# Swapping side chains on a minibinder for a Weeksellaceae thioredoxin

The surface this binder covers runs across the Trp-Cys-Gly-Pro-Cys motif of a thiol-disulfide isomerase/thioredoxin from Weeksellaceae. It takes in a neighbouring hydrophobic patch, a glycine-rich loop and part of the target's N-terminal stretch. The binder has 66 residues and meets this surface mainly with its first helix.

Target: MKKIILGVAVLVFAISCKKENKTIDATPELVENTAPEIENSTESNNLPEFSTEKMADYLADKKNDTLYVTNFFATWCGPCMQEIPHFIAKKKELKDQPVKFTFVSIDEKKDWGTKVVDFAAKNDLAKNIVLLDGQNLDEAFFKNNFQTWDGSGIPFTIIKKGNKREEIFGFTSEETLNQRINILQK

Starting binder: NTLYDELTDEEDKEDYLFLKSEFYSAQYFRIIRAGYDPDEYLYEHRDEFSEMFEDLAREFIRKKHQ

The two are predicted to dock like this:
């Protein structure tokens, strides 16, 4: 009974409740079920799985001008579901710029073929979601890849361009997302 | 029994619900990383988690109004 995870020390639960106060109906209208070139959907039935090593390689500094927005989420995460529409809207706005959005699901494997695939389809994110088994995320993974994230919770966002980065722990408002992208696009 | 039932300010109610979703999302993540089934663990220890959350929520709301 004493195995309550010391999550009580969620002390730095930095509640940034200054999110937009509107009813954000961020469900994208999406009808991709009949598009030509559907052969790319063969991979979408099984979203790509990254090992922690491949995730670290993906997060490493790149020698190019691309801005990488990487969001760590789960389908069971309420704040994740409330912020992802901001990322989808920004992804659409920046579609013609060298900006890549990646959404990393840390859902359990039992949910990958159902909840995560359904989420990807409903939001037109099948080409932007990768699967990362949350059970494989240890202290070394967090220490080696992030300046501020120790794995105490999700959502978490890291935005990188070259050797510059912005890290956001917790709910990301549309305003914050815009500001952090603007900082790095300069 | 919960702080939510005591609150009268609608913004405070919204903050409570958002805080609750953040708290349980963090616990869910920690439980997964510890190698347990999160639904079973949260259910088995539900009274302890609820008490922890209510304590955090009361402190949060109290500090908000200081």
């Amino acid at each position: 009974m004493k195995k309550i995870i010391l999550g009580v020390a969620v002390l730095v639960f930095a509640i940034s409740c200054k999110k937009e106060n509107k009813t954000i109906d961020a469900t994208p209208e999406l009808v991709e079920n009949t598009a030509p070139e559907i052969e790319n959907s063969t991979e979408s039935n099984n979203l790509p799985e990254f090992s922690t090593e491949k995730m670290a390689d993906y997060l490493a500094d790149k020698k190019n001008d691309t801005l990488y927005v990487t969001n760590f989420f789960a389908t069971w995460c309420g704040p994740c579901m409330q912020e992802i529409p901001h990322f989808i809207a920004k992804k659409k706005e920046l579609k013609d710029q060298p900006v890549k959005f990646t959404f990393v699901s840390i859902d359990e494997k039992k949910d990958w073929g159902t909840k995560v695939v359904d989420f990807a389809a409903k939001n037109d994110l099948a080409k932007n979601i990768v699967l990362l088994d949350g059970q494989n995320l240890d202290e070394a993974f967090f220490k080696n890849n992030f300046q501020t994230w120790d794995g105490s919770g999700i959502p978490f966002t890291i935005i990188k361009k070259g050797n510059k980065r912005e890290e956001i722990f917790g709910f990301t408002s549309e305003e914050t997302l815009n500001q952090r992208i603007n900082i790095l696009q300069k | 029994n919960t702080l939510y039932d005591e609150l009268t300010d609608e913004e405070d109610k919204e903050d409570y619900l958002f805080l609750k979703s953040e708290f349980y999302s963090a616990q869910y993540f920690r439980i997964i990383r510890a190698g347990y089934d999160p639904d079973e663990y949260l259910y088995e220890h539900r009274d302890e988690f609820s008490e922890m959350f209510e304590d955090l929520a009361r402190e949060f709301i109290r500090k908000k109004h200081q």

All structures and outcomes here come from computer prediction, with no experimental check. Each trial swaps binder residues in the working design, the best so far, and is compared with it.

## Phe23→His and Ile32→Lys

In which direction do these swaps push predicted binding? Sharply downward. Phe23 has no stable target contact, but Ile32 rests against the target's Trp76, Glu108 and Gln135. Lysine may be a poor substitute beside that aromatic ring, though the variant cannot be placed reliably enough to tell.

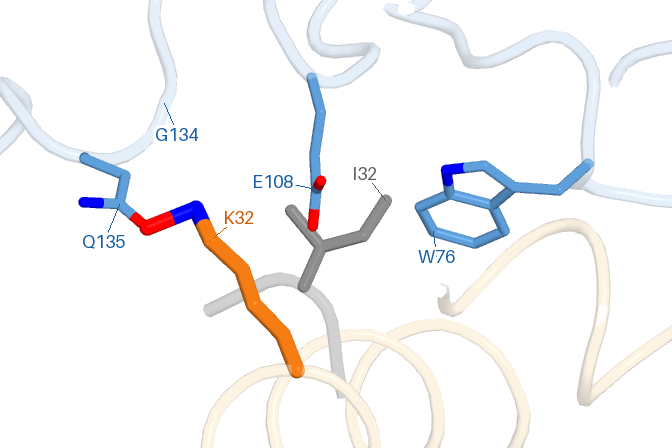
Ile32→Lys near target Trp76, Glu108 and Gln135, with the old side chain gray, the new one orange and target residues blue. The close-ups each come from a single predicted structure, whose polar contacts are dashed; the text goes by what most predictions agree on, which may be fewer bonds.

## Glu22→Tyr, Ile32→Phe and Phe49→Val

Does this trio reduce affinity? Yes, predicted affinity falls steeply. Glu22 lies against target Pro79, while Phe49 has no regular partner on the target. Aromatic rings at 22 and 32 could crowd the interface, and valine could loosen the binder's own packing, but the new pose is uncertain.

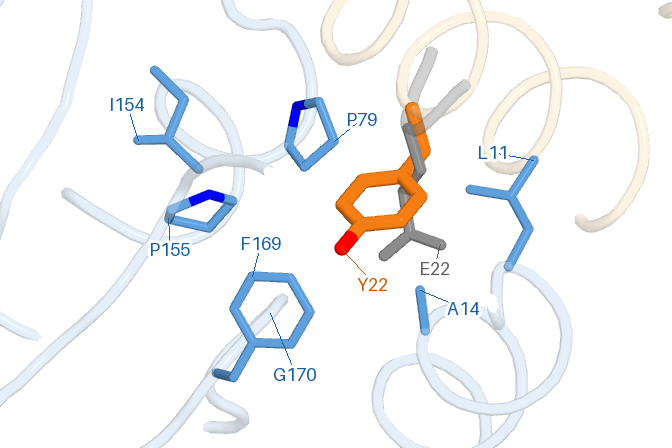
Glu22→Tyr with target Ala14, Pro79 and Ile154.

## Arg30→His and Glu48→Ile

Does this pair help or hurt? It hurts predicted binding. Arg30 touches the target's Ile5 and Ser152, and Glu48, in the second helix, only grazes target Ile4. Histidine may lack the reach of arginine, though no dependable pose confirms this.

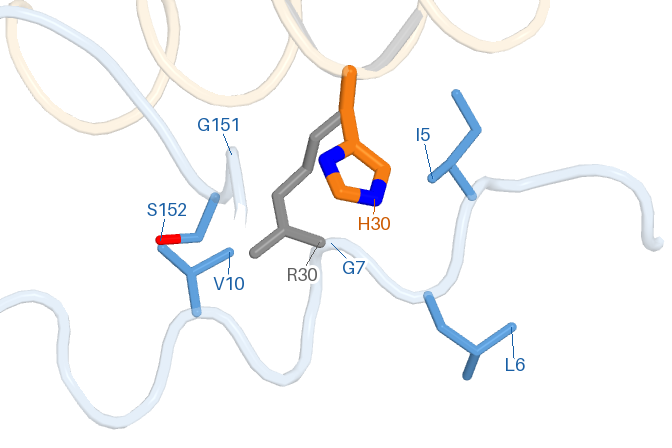
Arg30→His, laid onto the earlier pose, with target Ile5 and Ser152.

## Glu22→Tyr, Arg30→Lys and Tyr36→Phe

True or false: this variant binds less tightly than the working design. True, in the prediction, and its placement is unclear. Lysine keeps the charge at 30, and Tyr36 sits in a loop without lasting target contact. Tyrosine beside target Pro79 is again a suspect, but is not tested alone.

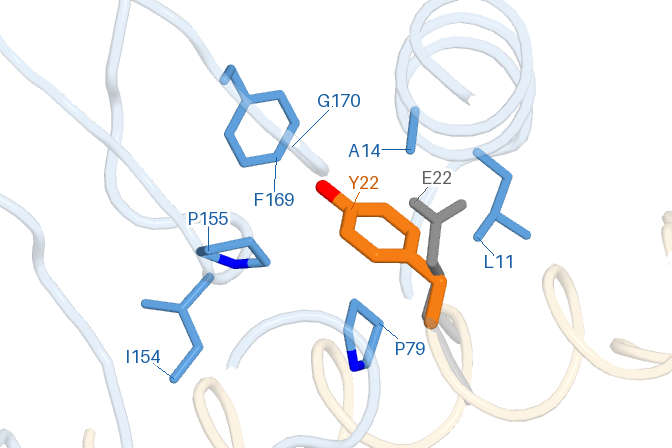
Glu22→Tyr with target Leu11, Pro79 and Phe169.

## Phe18→Tyr, Phe29→Tyr and His45→Arg

Would binding suffer with these swaps? Yes, it is predicted to suffer badly, with no settled pose. Phe29 nestles among the target's Ile106, Leu137, Phe142, Trp149, Gly151, Gly153 and Ile154. Phe18 meets target Lys19, Pro79, Gln82 and Phe171, and His45 touches target Ile4. Burying a hydroxyl without a hydrogen-bond partner is costly, which may matter especially at 29.

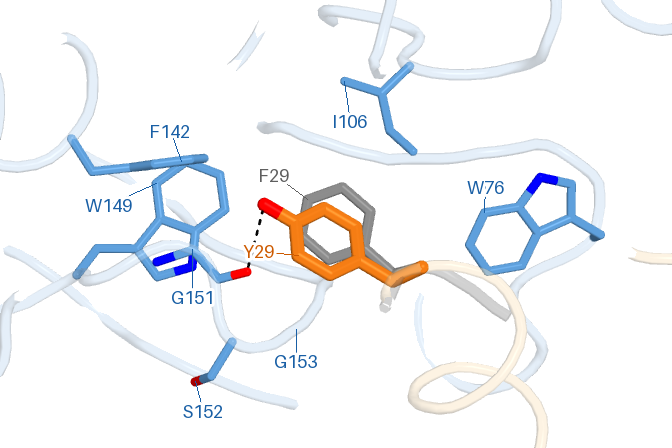
Phe29→Tyr with target Ile106, Phe142 and Trp149.

## Tyr28→Trp, Glu48→Asn and Phe60→Leu

Is this a neutral change? No, it is predicted to be very detrimental. Tyr28 leans on target Trp76, Phe60 on target Ile15, and Glu48 is peripheral. Tryptophan may be too broad at 28, or leucine too small at 60; the doubtful pose cannot distinguish these.

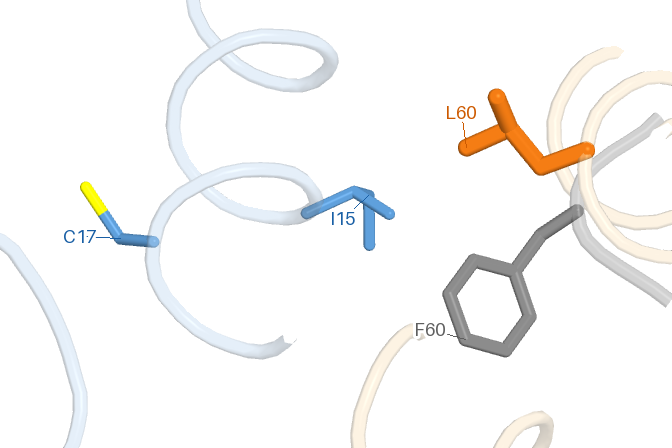
Phe60→Leu with target Ile15 and Cys17.

## Ser21→Ile and Ile32→Val

Which way do these swaps move predicted binding? Far downward, leaving the placement unresolved. Ser21 sits against target Pro79, where a branched side chain may not fit. Valine at 32 offers one carbon less to cover target Trp76.

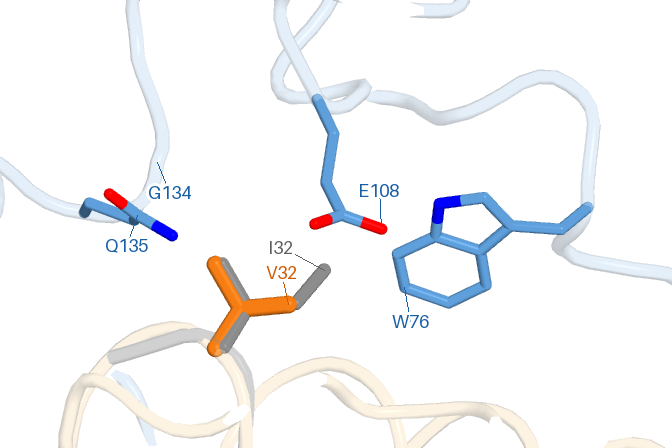
Ile32→Val, laid onto the earlier pose, with target Trp76, Glu108 and Gln135.

## Glu22→Asp and Arg33→Asp

Do two aspartates reduce affinity? Yes, modelled affinity drops heavily, and no trustworthy pose emerges. Arg33 hydrogen-bonds to the backbone of target Leu137 and Gly151 and lies against target Phe142. Aspartate is short and oppositely charged, and its side chain cannot donate such bonds. At 22, it shortens the reach toward target Pro79.

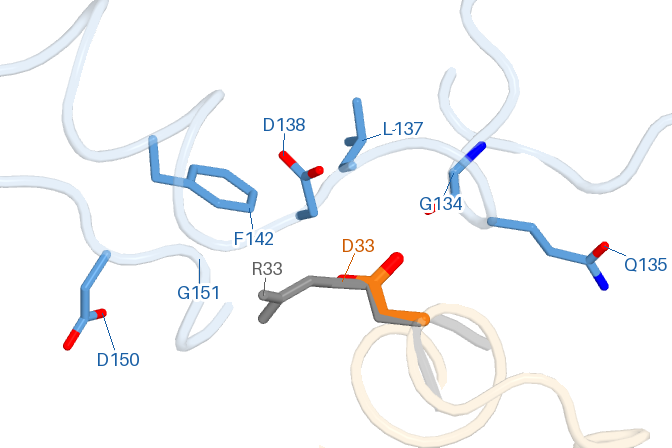
Arg33→Asp, laid onto the earlier pose, with target Leu137, Phe142 and Gly151.

## Glu22→Gln, Gln27→Lys and Phe60→Trp

Do these three help or hurt? They hurt, according to the prediction. Glutamine removes the charge beside target Pro79, lysine adds one where Gln27 brushes target Gly7, and tryptophan enlarges the ring that meets target Ile15. With the pose in doubt, the contacts single out no cause.

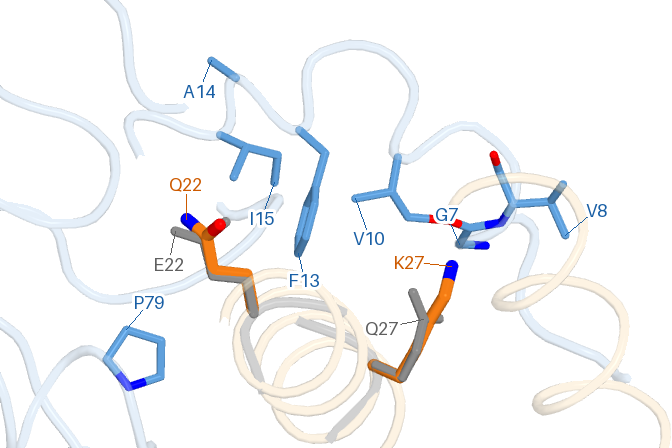
Glu22→Gln and Gln27→Lys, laid onto the earlier pose, with target Gly7 and Pro79.

## Gln27→Met and Phe29→Thr

True or false: this pair weakens binding. True, and by a wide predicted margin. Gln27 is marginal to the interface, so the likelier cause is small, polar threonine failing to fill Phe29's hydrophobic pocket on the target. The variant's placement is unreliable.

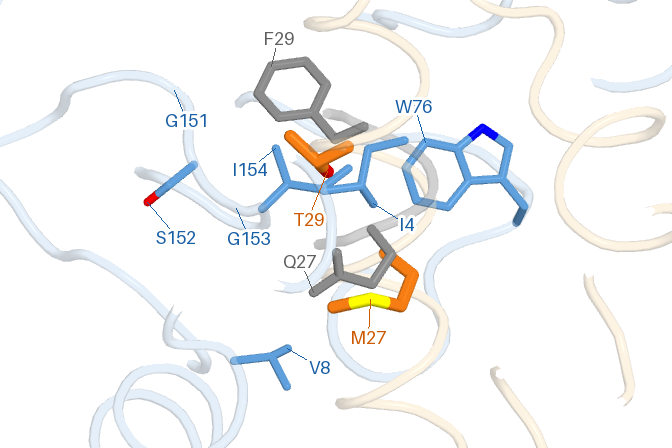
Phe29→Thr and Gln27→Met with target Val8, Trp76 and Ile154.

## Phe29→Val, Arg33→Val and Tyr36→Thr

Would these smaller side chains make binding suffer? Yes, severely in the model, which finds no convincing pose. Valine is hydrophobic but probably underfills the pocket at 29, and at 33 it cannot replace arginine's hydrogen bonds. Tyr36 has no persistent target contact to lose.

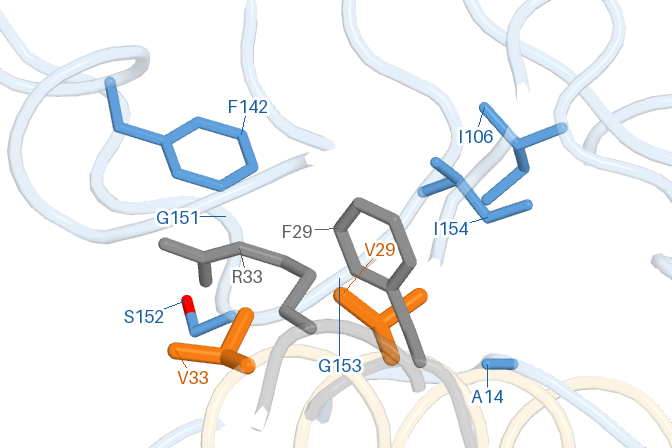
Phe29→Val and Arg33→Val with target Ile106, Phe142 and Gly151.

## Leu19→Val and Ser21→Gly

Is this trimming neutral? No, it is predicted to be detrimental, with an ambiguous pose. Leu19 touches target Ile15, and Ser21 target Pro79. Both replacements offer less surface and favor helices less, so contact or helix stability could be at fault.

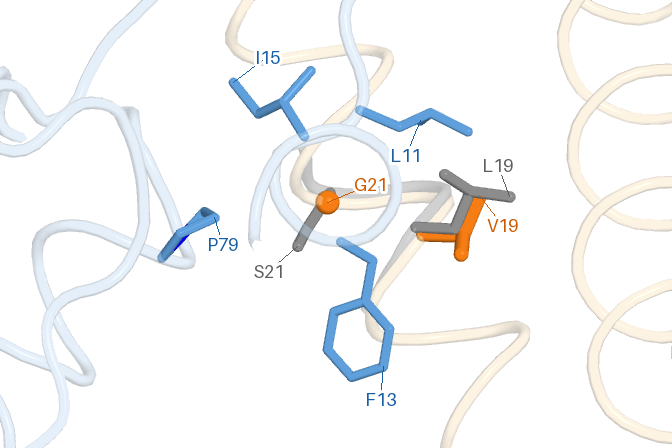
Ser21→Gly and Leu19→Val with target Ile15 and Pro79.

## Arg30→Gln and Glu44→Lys

In which direction do these swaps push predicted binding? Upward. Where Arg30 touches target Ile5 and Ser152, Gln30 touches Ile4 and Ser152 and adds a hydrogen bond to the Ser152 backbone. Its amide seems well suited to that loop. Position 44 has no stable target contact either way, though its charge reversal could contribute. Both swaps enter the working design.

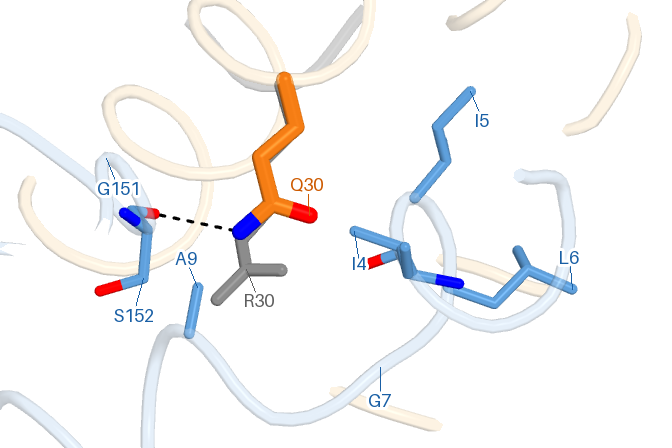
Arg30→Gln with target Ile4, Ile5 and Ser152.

## Ala26→Gln, Arg33→Ala and Pro38→Asp

Does this set reduce affinity? Yes, computed affinity plunges, and the placement becomes uncertain. Alanine gives up Arg33's bonds to the target backbone. Glutamine adds bulk where Ala26 skims target Ser152 and Gly153, and aspartate puts a like charge where Pro38 meets target Glu108. Any of these could matter.

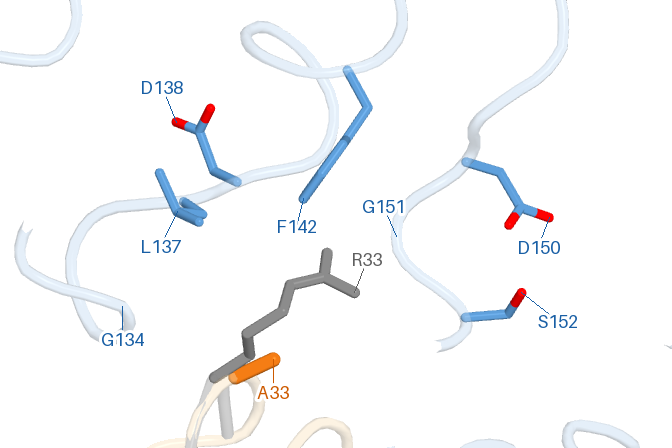
Arg33→Ala, laid onto the earlier pose, with target Leu137, Phe142 and Gly151.

## Glu11→Asp, Tyr28→Arg and Lys63→Leu

Does this combination help or hurt? It helps predicted binding greatly. Arg28 rests on target Trp76, as tyrosine does before the swap, while positions 11 and 63 stay free of lasting target contacts. Binder Ile32 loses its contact with target Gln135. A cation–π attraction between arginine and the tryptophan ring is plausible, but the contacts alone don't explain the gain, and no swap is isolated. All three join the working design.

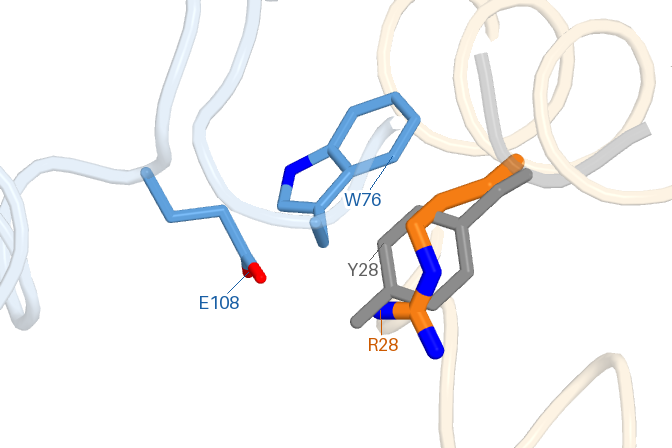
Tyr28→Arg with target Trp76 and Glu108.

## Glu6→Leu, Gln30→Lys and Asp55→Glu

True or false: this variant binds less tightly than the working design. False; predicted binding is roughly equal. Lys30 still touches target Ser152 but loses the backbone hydrogen bond, and positions 6 and 55 form no regular target contacts. That bond therefore seems dispensable here, and the earlier loss with Lys30 may reflect its companion swaps. The working design is unchanged.

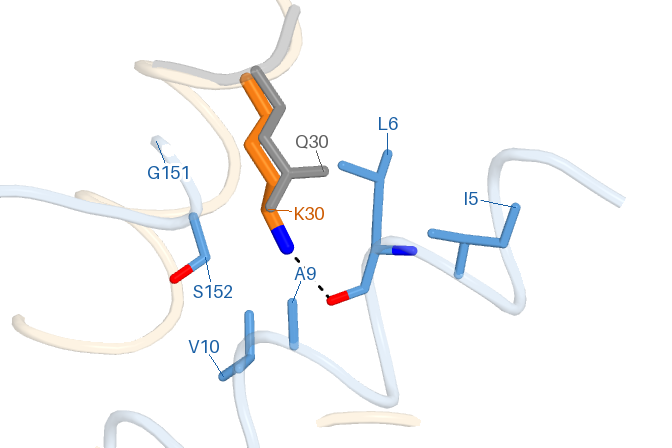
Gln30→Lys with target Ile5, Gly151 and Ser152.

## Phe29→Asn and Asp55→Tyr

Would binding suffer with this pair? Yes, the predicted loss is large. The binder adopts a different pose, in which Asn29 keeps none of phenylalanine's contacts and position 55, previously off the interface, meets target Trp76. A small polar amide probably cannot hold the pocket, though the new tyrosine may also encourage the shift. Neither swap is kept.

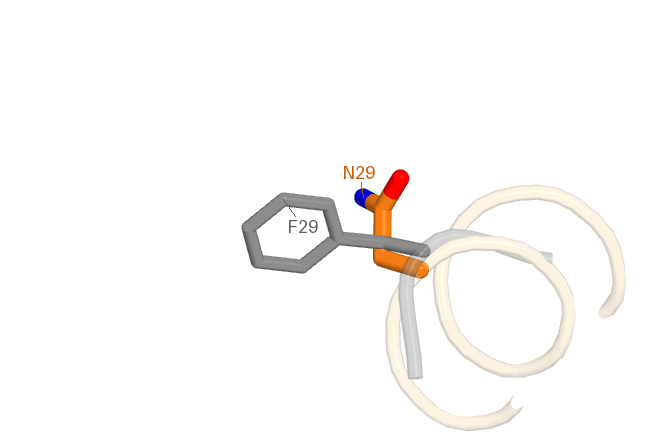
Phe29→Asn, with the old binder laid onto the new pose and no target residue close enough to draw.

## What this target wants

The best design overall carries Glu11→Asp, Tyr28→Arg, Arg30→Gln, Glu44→Lys and Lys63→Leu. Its interface is modelled with confidence, and its predicted binding is far better than the starting binder's.

Final binder: NTLYDELTDEDDKEDYLFLKSEFYSAQRFQIIRAGYDPDEYLYKHRDEFSEMFEDLAREFIRLKHQ

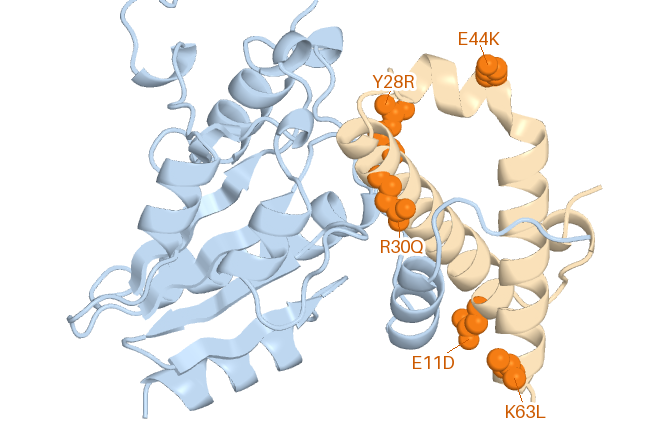
The final complex, with the target pale blue, the binder pale orange and side chains that differ from the start as orange spheres.

The predictions favor a first helix anchored by Phe29, in the pocket lined by target Ile106, Phe142, Trp149 and Ile154, and by Arg33, bonded to the backbone of target Leu137 and Gly151. Every variant with a smaller or more polar residue at 29, or a short one at 33, fares far worse.

Against target Trp76, they favor isoleucine at 32 and long, positive arginine at 28. At 30, glutamine suits the target's Ser152 loop, and lysine appears tolerable. Around target Pro79, the preferred set remains Phe18, small Ser21 and Glu22.

Because the swaps come in groups, these preferences are inferences. They argue against tryptophan at 28, added bulk at 21 or 22, glycine at 21, and lysine, phenylalanine or valine at 32, and most of all against giving up Phe29 or Arg33.